# Mutating a nanobody against a DUF4286 family protein

The target is a DUF4286 family protein from Yinghuangia sp. ASG 101.

Target sequence: MAKGIFLVENSPCSPEREAEFNQWYDEVHLPEMCAVEGVVSARRFAGAAGEMTYVTVYELEADDLDGVRAAISAAAVNGDIHMSDSIRKDPPSRFRILRTIGEYAPDQA

Starting nanobody, numbered sequentially along the chain: QVQLAESGGGLVQAGGSLRLSCAASGRLDGFPYLGWFRQAPGKERDFVAGIGLKGERQYYADSVKGRFTITRDNYKNTLYLQMDSLKPEDTAVYYCKGAYKQRPKRKTRIVWGQGTLVTVSS

Co-folded model of the target and the binder:
């Protein structure tokens, strides 16, 4: 079983719709993405104040990470994943699939 | 698993109103998000309205803002869409959709209803 991330960078389409974009992302988009087989969890990150650039990191666990990417694409086509019109289209969202090649967790207890 | 079932569709004159219902076979509060989508003949399925867990956030497509109202009653396990000032372009099959967290791993699953037809005559 391979582990990795699906990393997505995007922005709201305008400052007026930033609150809508973030609420939609948290309440709608993350649950829908995590319904795809192999997508385990998600965390969202905001850029510096005023930048309106956001990064979402989806943790992936699957035998085939390219297969997870294909499943995400299929879910968008079939309507299981709704894409809000509050997302900026130009420039489009940027994304990458990255494989985990190391990790470290200190023993805190 | 949890199923969604729509009702309340039918034929109505332009300017009229309909109320759609979506009944869940399990607890509705297990759906962090519920929404209505519609599919007109020959078109892709389009977003209509969505609502968060406690009903505190509602989302509407621009084409229905001010005319449609989404609500959820977690006690009755039912999602509603009140459709007022209906227009012929609102004619479509309307679908209820939700994301549901299923135990024990809290896996999220997308659930769709079967659809209910709304026809608005001019």
């Amino acid at each position: 079983m391979a582990k990795g991330i699906f990393l997505v960078e995007n922005s709201p389409c305008s400052p007026e719709r930033e609150a809508e974009f973030n609420q939609w992302y948290d309440e709608v988009h993350l649950p829908e993405m995590c319904a795809v087989e192999g997508v385990v969890s998600a965390r969202r990150f905001a850029g510096a104040a005023g930048e309106m650039t956001y990064v979402t990191v989806y943790e992936l666990e699957a035998d085939d990470l390219d297969g997870v990417r294909a499943a995400i694409s299929a879910a968008a086509v079939n309507g299981d994943i709704h894409m809000s019109d509050s997302i900026r289209k130009d420039p489009p969202s940027r994304f990458r699939i990255l494989r985990t090649i190391g990790e470290y967790a200190p023993d805190q207890a | 698993q949890v199923q969604l079932a729509e009702s309340g569709g039918g034929l109505v004159q332009a300017g009229g109103s309909l109320r759609l219902s979506c009944a869940a076979s399990g607890r509705l509060d297990g759906f962090p998000y519920l929404g209505w989508f519609r599919q007109a003949p020959g078109k892709e399925r389009d977003f209509v309205a969505g609502i968060g867990l406690k009903g505190e956030r509602q989302y509407y497509a621009d084409s229905v803002k001010g005319r449609f109202t989404i609500t959820r009653d977690n006690y009755k396990n039912t999602l509603y869409l009140q459709m007022d000032s209906l227009k012929p372009e609102d004619t479509a099959v309307y679908y209820c959709k939700g994301a549901y967290k299923q135990r024990p791993k809290r896996k999220t699953r997308i659930v769709w209803g079967q659809g209910t037809l709304v026809t608005v005559s001019s």

All structures and changes in binding described here are computed predictions, and none has been checked by experiment.

1. A99V alters a CDR3 alanine that only grazes target P31. Predicted affinity is essentially unchanged, and the parent sequence stays. The valine rests against target P31 and E32, and binder K107 gains a salt bridge to target E37. There seems to be room for a larger side chain, but little reward for it.

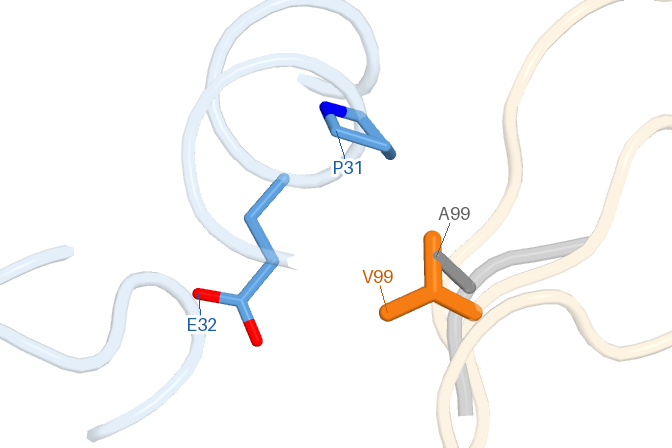
A99V beside target P31 and E32, with the old side chain gray, the new one orange and target residues blue. Here and below, any dashes link polar atoms that lie close in one sampled model; the text counts only contacts that most of the models share.

2. Y59R replaces a CDR2 tyrosine that lies against target W24 and hydrogen bonds to target E27 and the Q23 backbone. The mutant ranks far worse and is discarded. It has no reliable modelled pose. Although the target is acidic here, a flexible cation is probably a poor substitute for a ring that covers tryptophan.

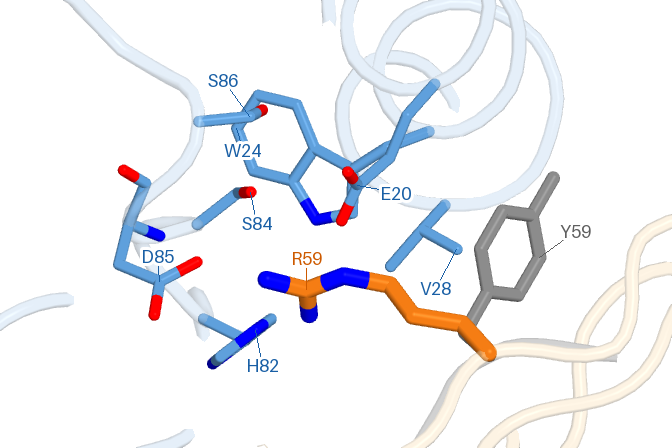
Y59R, overlaid on the parent pose, near target E20, W24, V28 and H82.

3. A99G removes the methyl group that brushes target P31. Predicted affinity falls sharply, and the model cannot place the binder with confidence. So faint a contact hardly explains this. Since alanine and valine both serve, glycine may leave CDR3 too flexible.

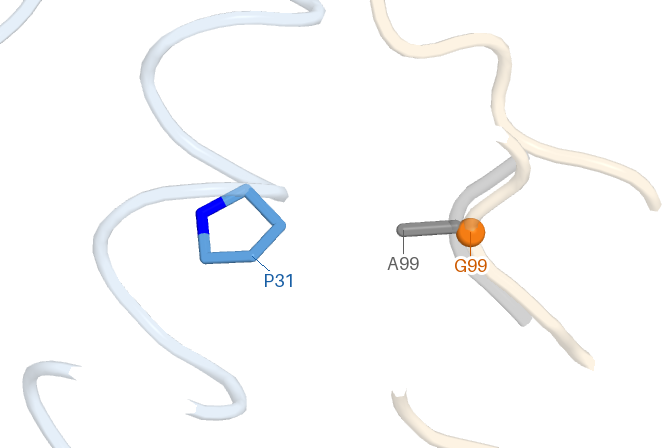
A99G beside target P31.

4. Y33F+Y59R+A99G combines the previous two mutations with loss of the hydroxyl from CDR1 Y33, which leans on target V28. The mutant is expected to be a much weaker binder and has no dependable pose. Y59R and A99G are each damaging alone, so the effect of Y33F cannot be read.

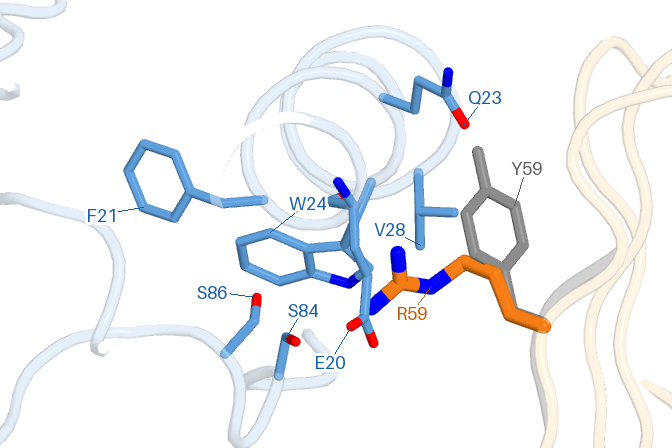
Y59R from the triple mutant, overlaid on the parent pose, near target Q23, W24 and V28.

5. G55S adds a side chain at a CDR2 position with no lasting target contact. It is predicted to improve binding, and the mutant becomes the parent sequence. The serine hydrogen bonds to target E27, while binder P32 now meets target P31. A small hydroxyl donor plausibly suits this helix, reaching the carboxylate without crowding it.

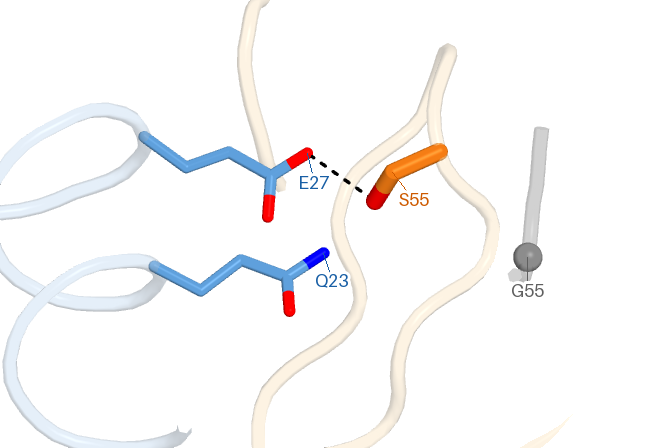
G55S near target Q23 and E27, with the old binder overlaid on the new pose.

6. G52K+T108D+I110P changes a CDR2 glycine that skims target E27 and two CDR3 residues: T108 sits on target P31 and A35, and I110 on target E32, A35 and D80. The mutant ranks far worse, with no settled pose. Lysine may be too long, aspartate may be repelled by the acidic surface, and proline may distort the loop, but their effects cannot be separated.

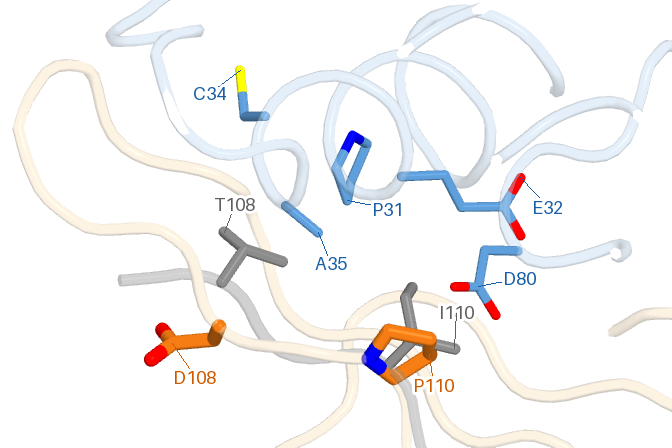
I110P and T108D, overlaid on the parent pose, near target P31, E32, A35 and D80.

7. S55A removes the hydroxyl that bonds to target E27. Predicted affinity falls steeply, so serine stays. The alanine makes no steady contact, which supports a role for the hydrogen bond. That may not be the whole explanation, since the original glycine also lacks it; a methyl group might additionally disfavor the shape of this turn.

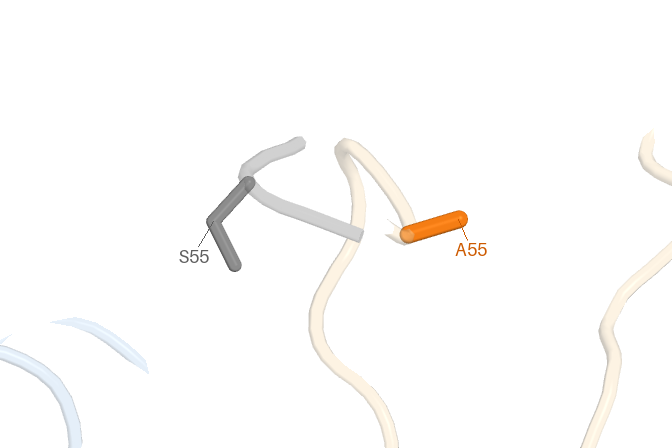
S55A, with the old binder overlaid on the new pose and no target residue near enough to draw.

8. I110Y puts an aromatic ring in place of the isoleucine nestled against target E32, A35 and D80. The mutation is predicted to impair binding severely, and no convincing pose emerges. The space between the target's helix and its D80 loop probably fits a compact aliphatic group better than a long, rigid ring.

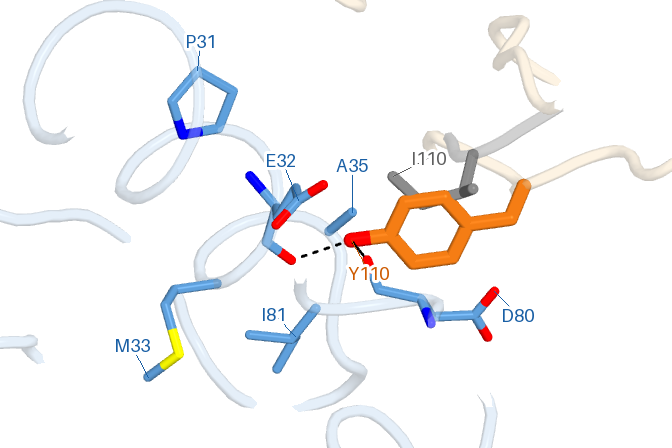
I110Y among target P31, E32, A35 and D80.

9. G52R+S55Y+K107F enlarges two CDR2 residues beside target E27 and replaces CDR3 K107, which lies over target A35 and hydrogen bonds to the backbone of target C34, V36 and V39. The mutant is expected to be a far weaker binder, and its placement is uncertain. Phenylalanine cannot donate to the carbonyls exposed at the end of that helix, though crowding in CDR2 could equally be responsible.

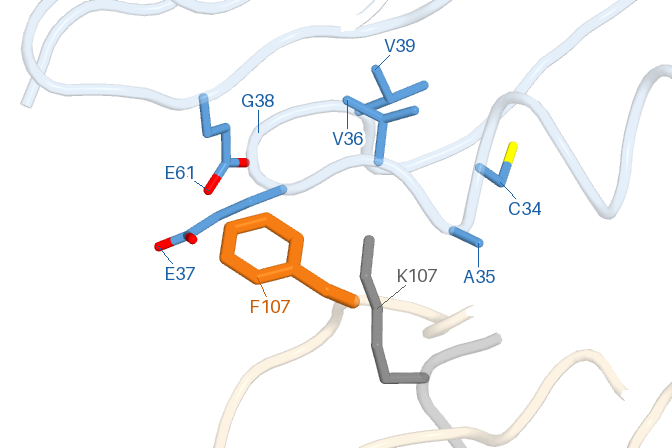
K107F near target C34, A35, V36 and V39.

10. Y33V+S55D+Y59E alters three contacts. In this parent, Y33 touches target V28 and hydrogen bonds to target E32, S55 bonds to target E27, and Y59 meets target W24 and E27. The mutant ranks far worse and yields no trustworthy pose. Losing two rings and setting two carboxylates near target E27 are both likely liabilities, although no single mutation can be blamed.

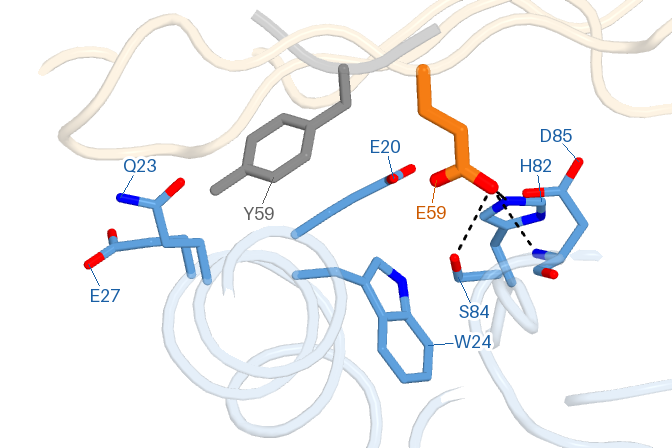
Y59E near target Q23, W24 and E27.

11. G52Q, on its own, lengthens the residue that just reaches target E27. Predicted affinity falls greatly, and the model finds no firm docking position. Glutamine is neutral and can donate hydrogen bonds, so size or lost backbone freedom is the likelier problem. The same may apply to the lysine and arginine tried here.

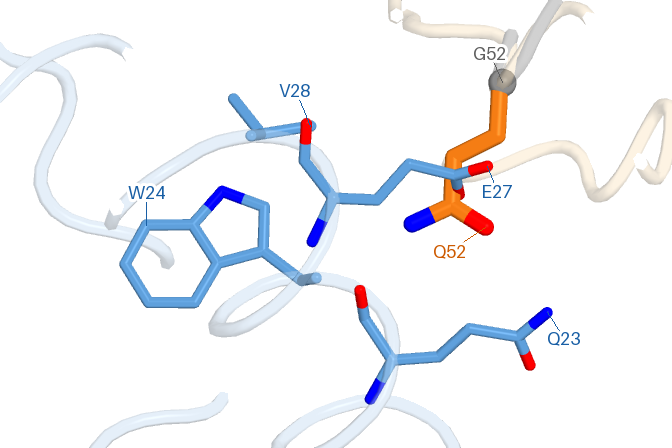
G52Q, overlaid on the parent pose, near target Q23, W24, E27 and V28.

12. T108N replaces the threonine resting on target P31 and A35. The mutant is expected to be a stronger binder and becomes the parent sequence, carrying S55 with it. Asparagine keeps the contact with target A35 and hydrogen bonds to the P31 backbone, while binder A99 settles against target P31 and E32. The amide probably helps by donating to a carbonyl, which the aspartate tried earlier cannot normally do.

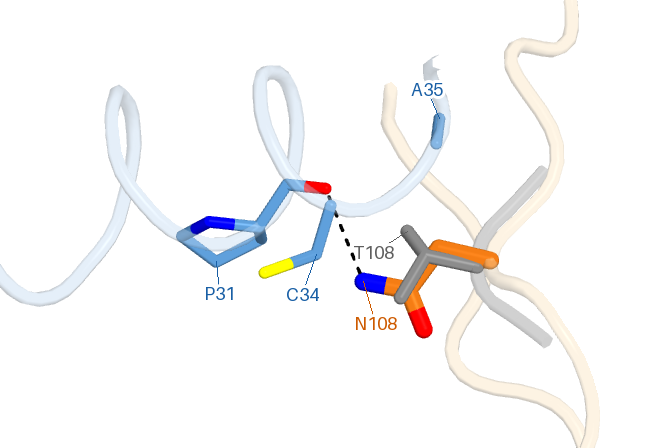
T108N beside target P31, C34 and A35.

13. K97T shortens a CDR3 lysine that forms a salt bridge with target E32, lies against target D80 and hydrogen bonds to the backbone of target G79 and D80. The mutant ranks far worse, without a credible pose. Threonine has neither the reach nor the charge to link the target's helix and loop, which suggests that this lysine is an anchor.

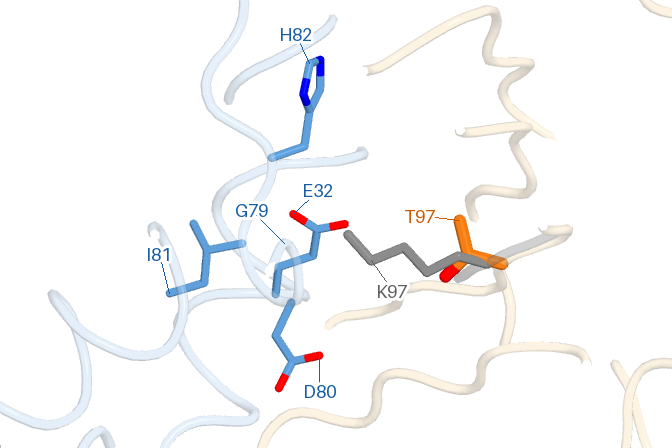
K97T, overlaid on the parent pose, near target E32, G79 and D80.

14. Y33I exchanges the ring lying on target V28 for a branched aliphatic group. This is predicted to impair binding heavily, leaving the pose unresolved. Hydrophobicity alone seems insufficient. The tyrosine's flat shape, its hydroxyl or both may be needed.

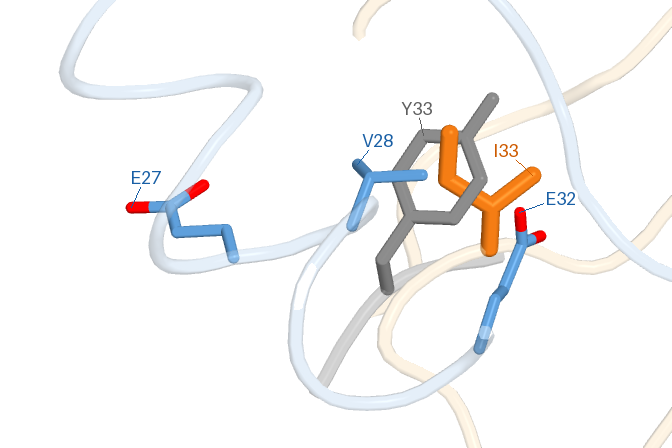
Y33I near target E27, V28 and E32.

15. Y59I makes the same exchange at the tyrosine that now spans target Q23, W24 and E27 and hydrogen bonds to E27. Predicted affinity falls, though less drastically, and the parent sequence is kept. Isoleucine retains only a glancing contact with target E20. Like arginine before it, it apparently cannot reproduce the ring's fit against target W24.

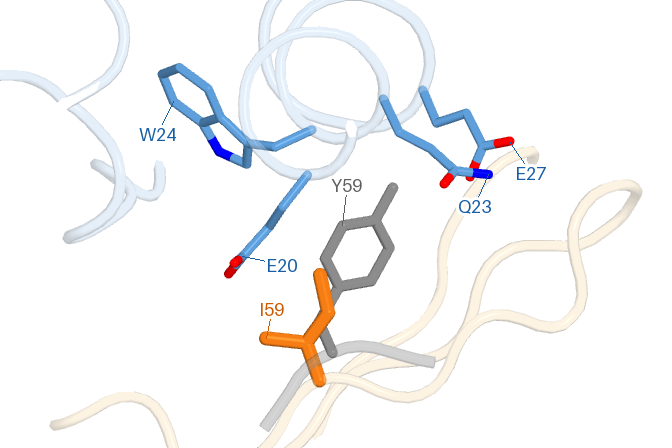
Y59I near target E20, Q23, W24 and E27.

16. P32F+G52T+Q102N changes the CDR1 proline on target P31, the glycine at the edge of target E27 and a CDR3 glutamine with no stable contact. The mutant ranks better and is adopted. F32 covers target P31 and E32, T52 hydrogen bonds to target E27, and N102 remains uninvolved. Binder Y33 gains packing and a hydrogen bond with target H82, and binder F37 shifts from H82 to target G79. Binder Y59 loses its bond to target E27, and binder A99 its contact with target P31. Broader packing and a short donor at position 52 are plausible causes, but none of these mutations is tested alone.

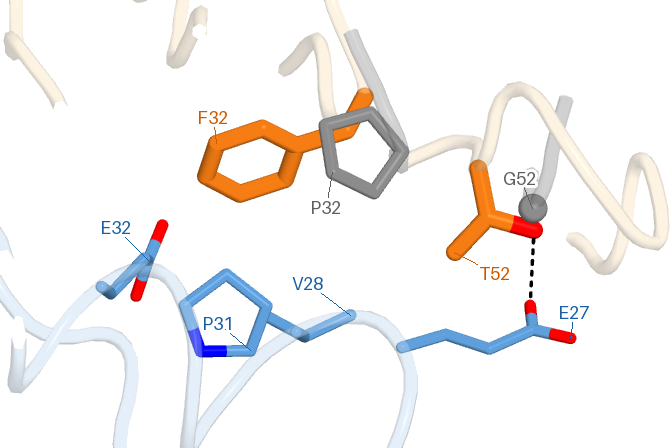
P32F and G52T near target E27, V28, P31 and E32.

The best design is this last mutant, P32F+G52T+G55S+Q102N+T108N relative to the start. It ranks far better than the starting nanobody, and its interface is predicted with confidence.

Final sequence: QVQLAESGGGLVQAGGSLRLSCAASGRLDGFFYLGWFRQAPGKERDFVAGITLKSERQYYADSVKGRFTITRDNYKNTLYLQMDSLKPEDTAVYYCKGAYKNRPKRKNRIVWGQGTLVTVSS

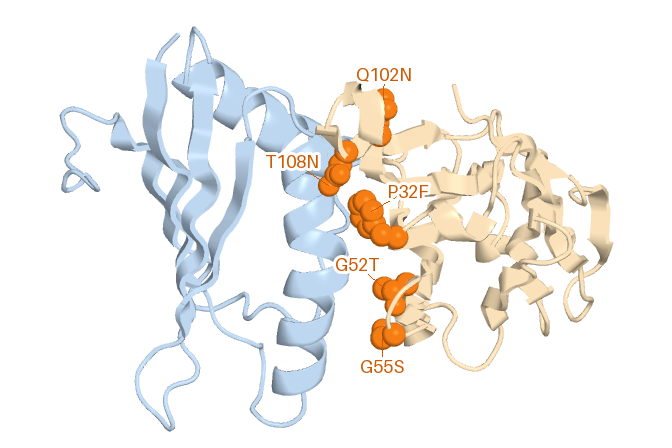
The final complex, with the target pale blue, the binder pale orange and the mutated side chains as orange spheres.

Against this target, the predictions favor hydrogen-bond donors facing its acidic side chains and exposed carbonyls. Binder K97 supplies a long cation for target E32 and the G79–D80 backbone. Target E27 suits small hydroxyls, with serine at binder position 55 and, less certainly, threonine at 52. Binder N108 bonds to the target P31 backbone, and binder K107 appears to cap the same helix.

The packing positions favor particular shapes: tyrosine at binder 59 against target W24, tyrosine at 33 against target V28 and H82, and isoleucine at 110 against target A35 and D80. Binder F32 on target P31 may add to this. Framework residues F37, F47 and W112 contact the target's G79–H82 loop, but their importance is untested.

The predictions argue against removing either tyrosine ring, shortening K97, or placing a long side chain at 52, alanine at 55, glycine at 99 or tyrosine at 110. New acidic residues also look unpromising, although they appear only in combined mutants.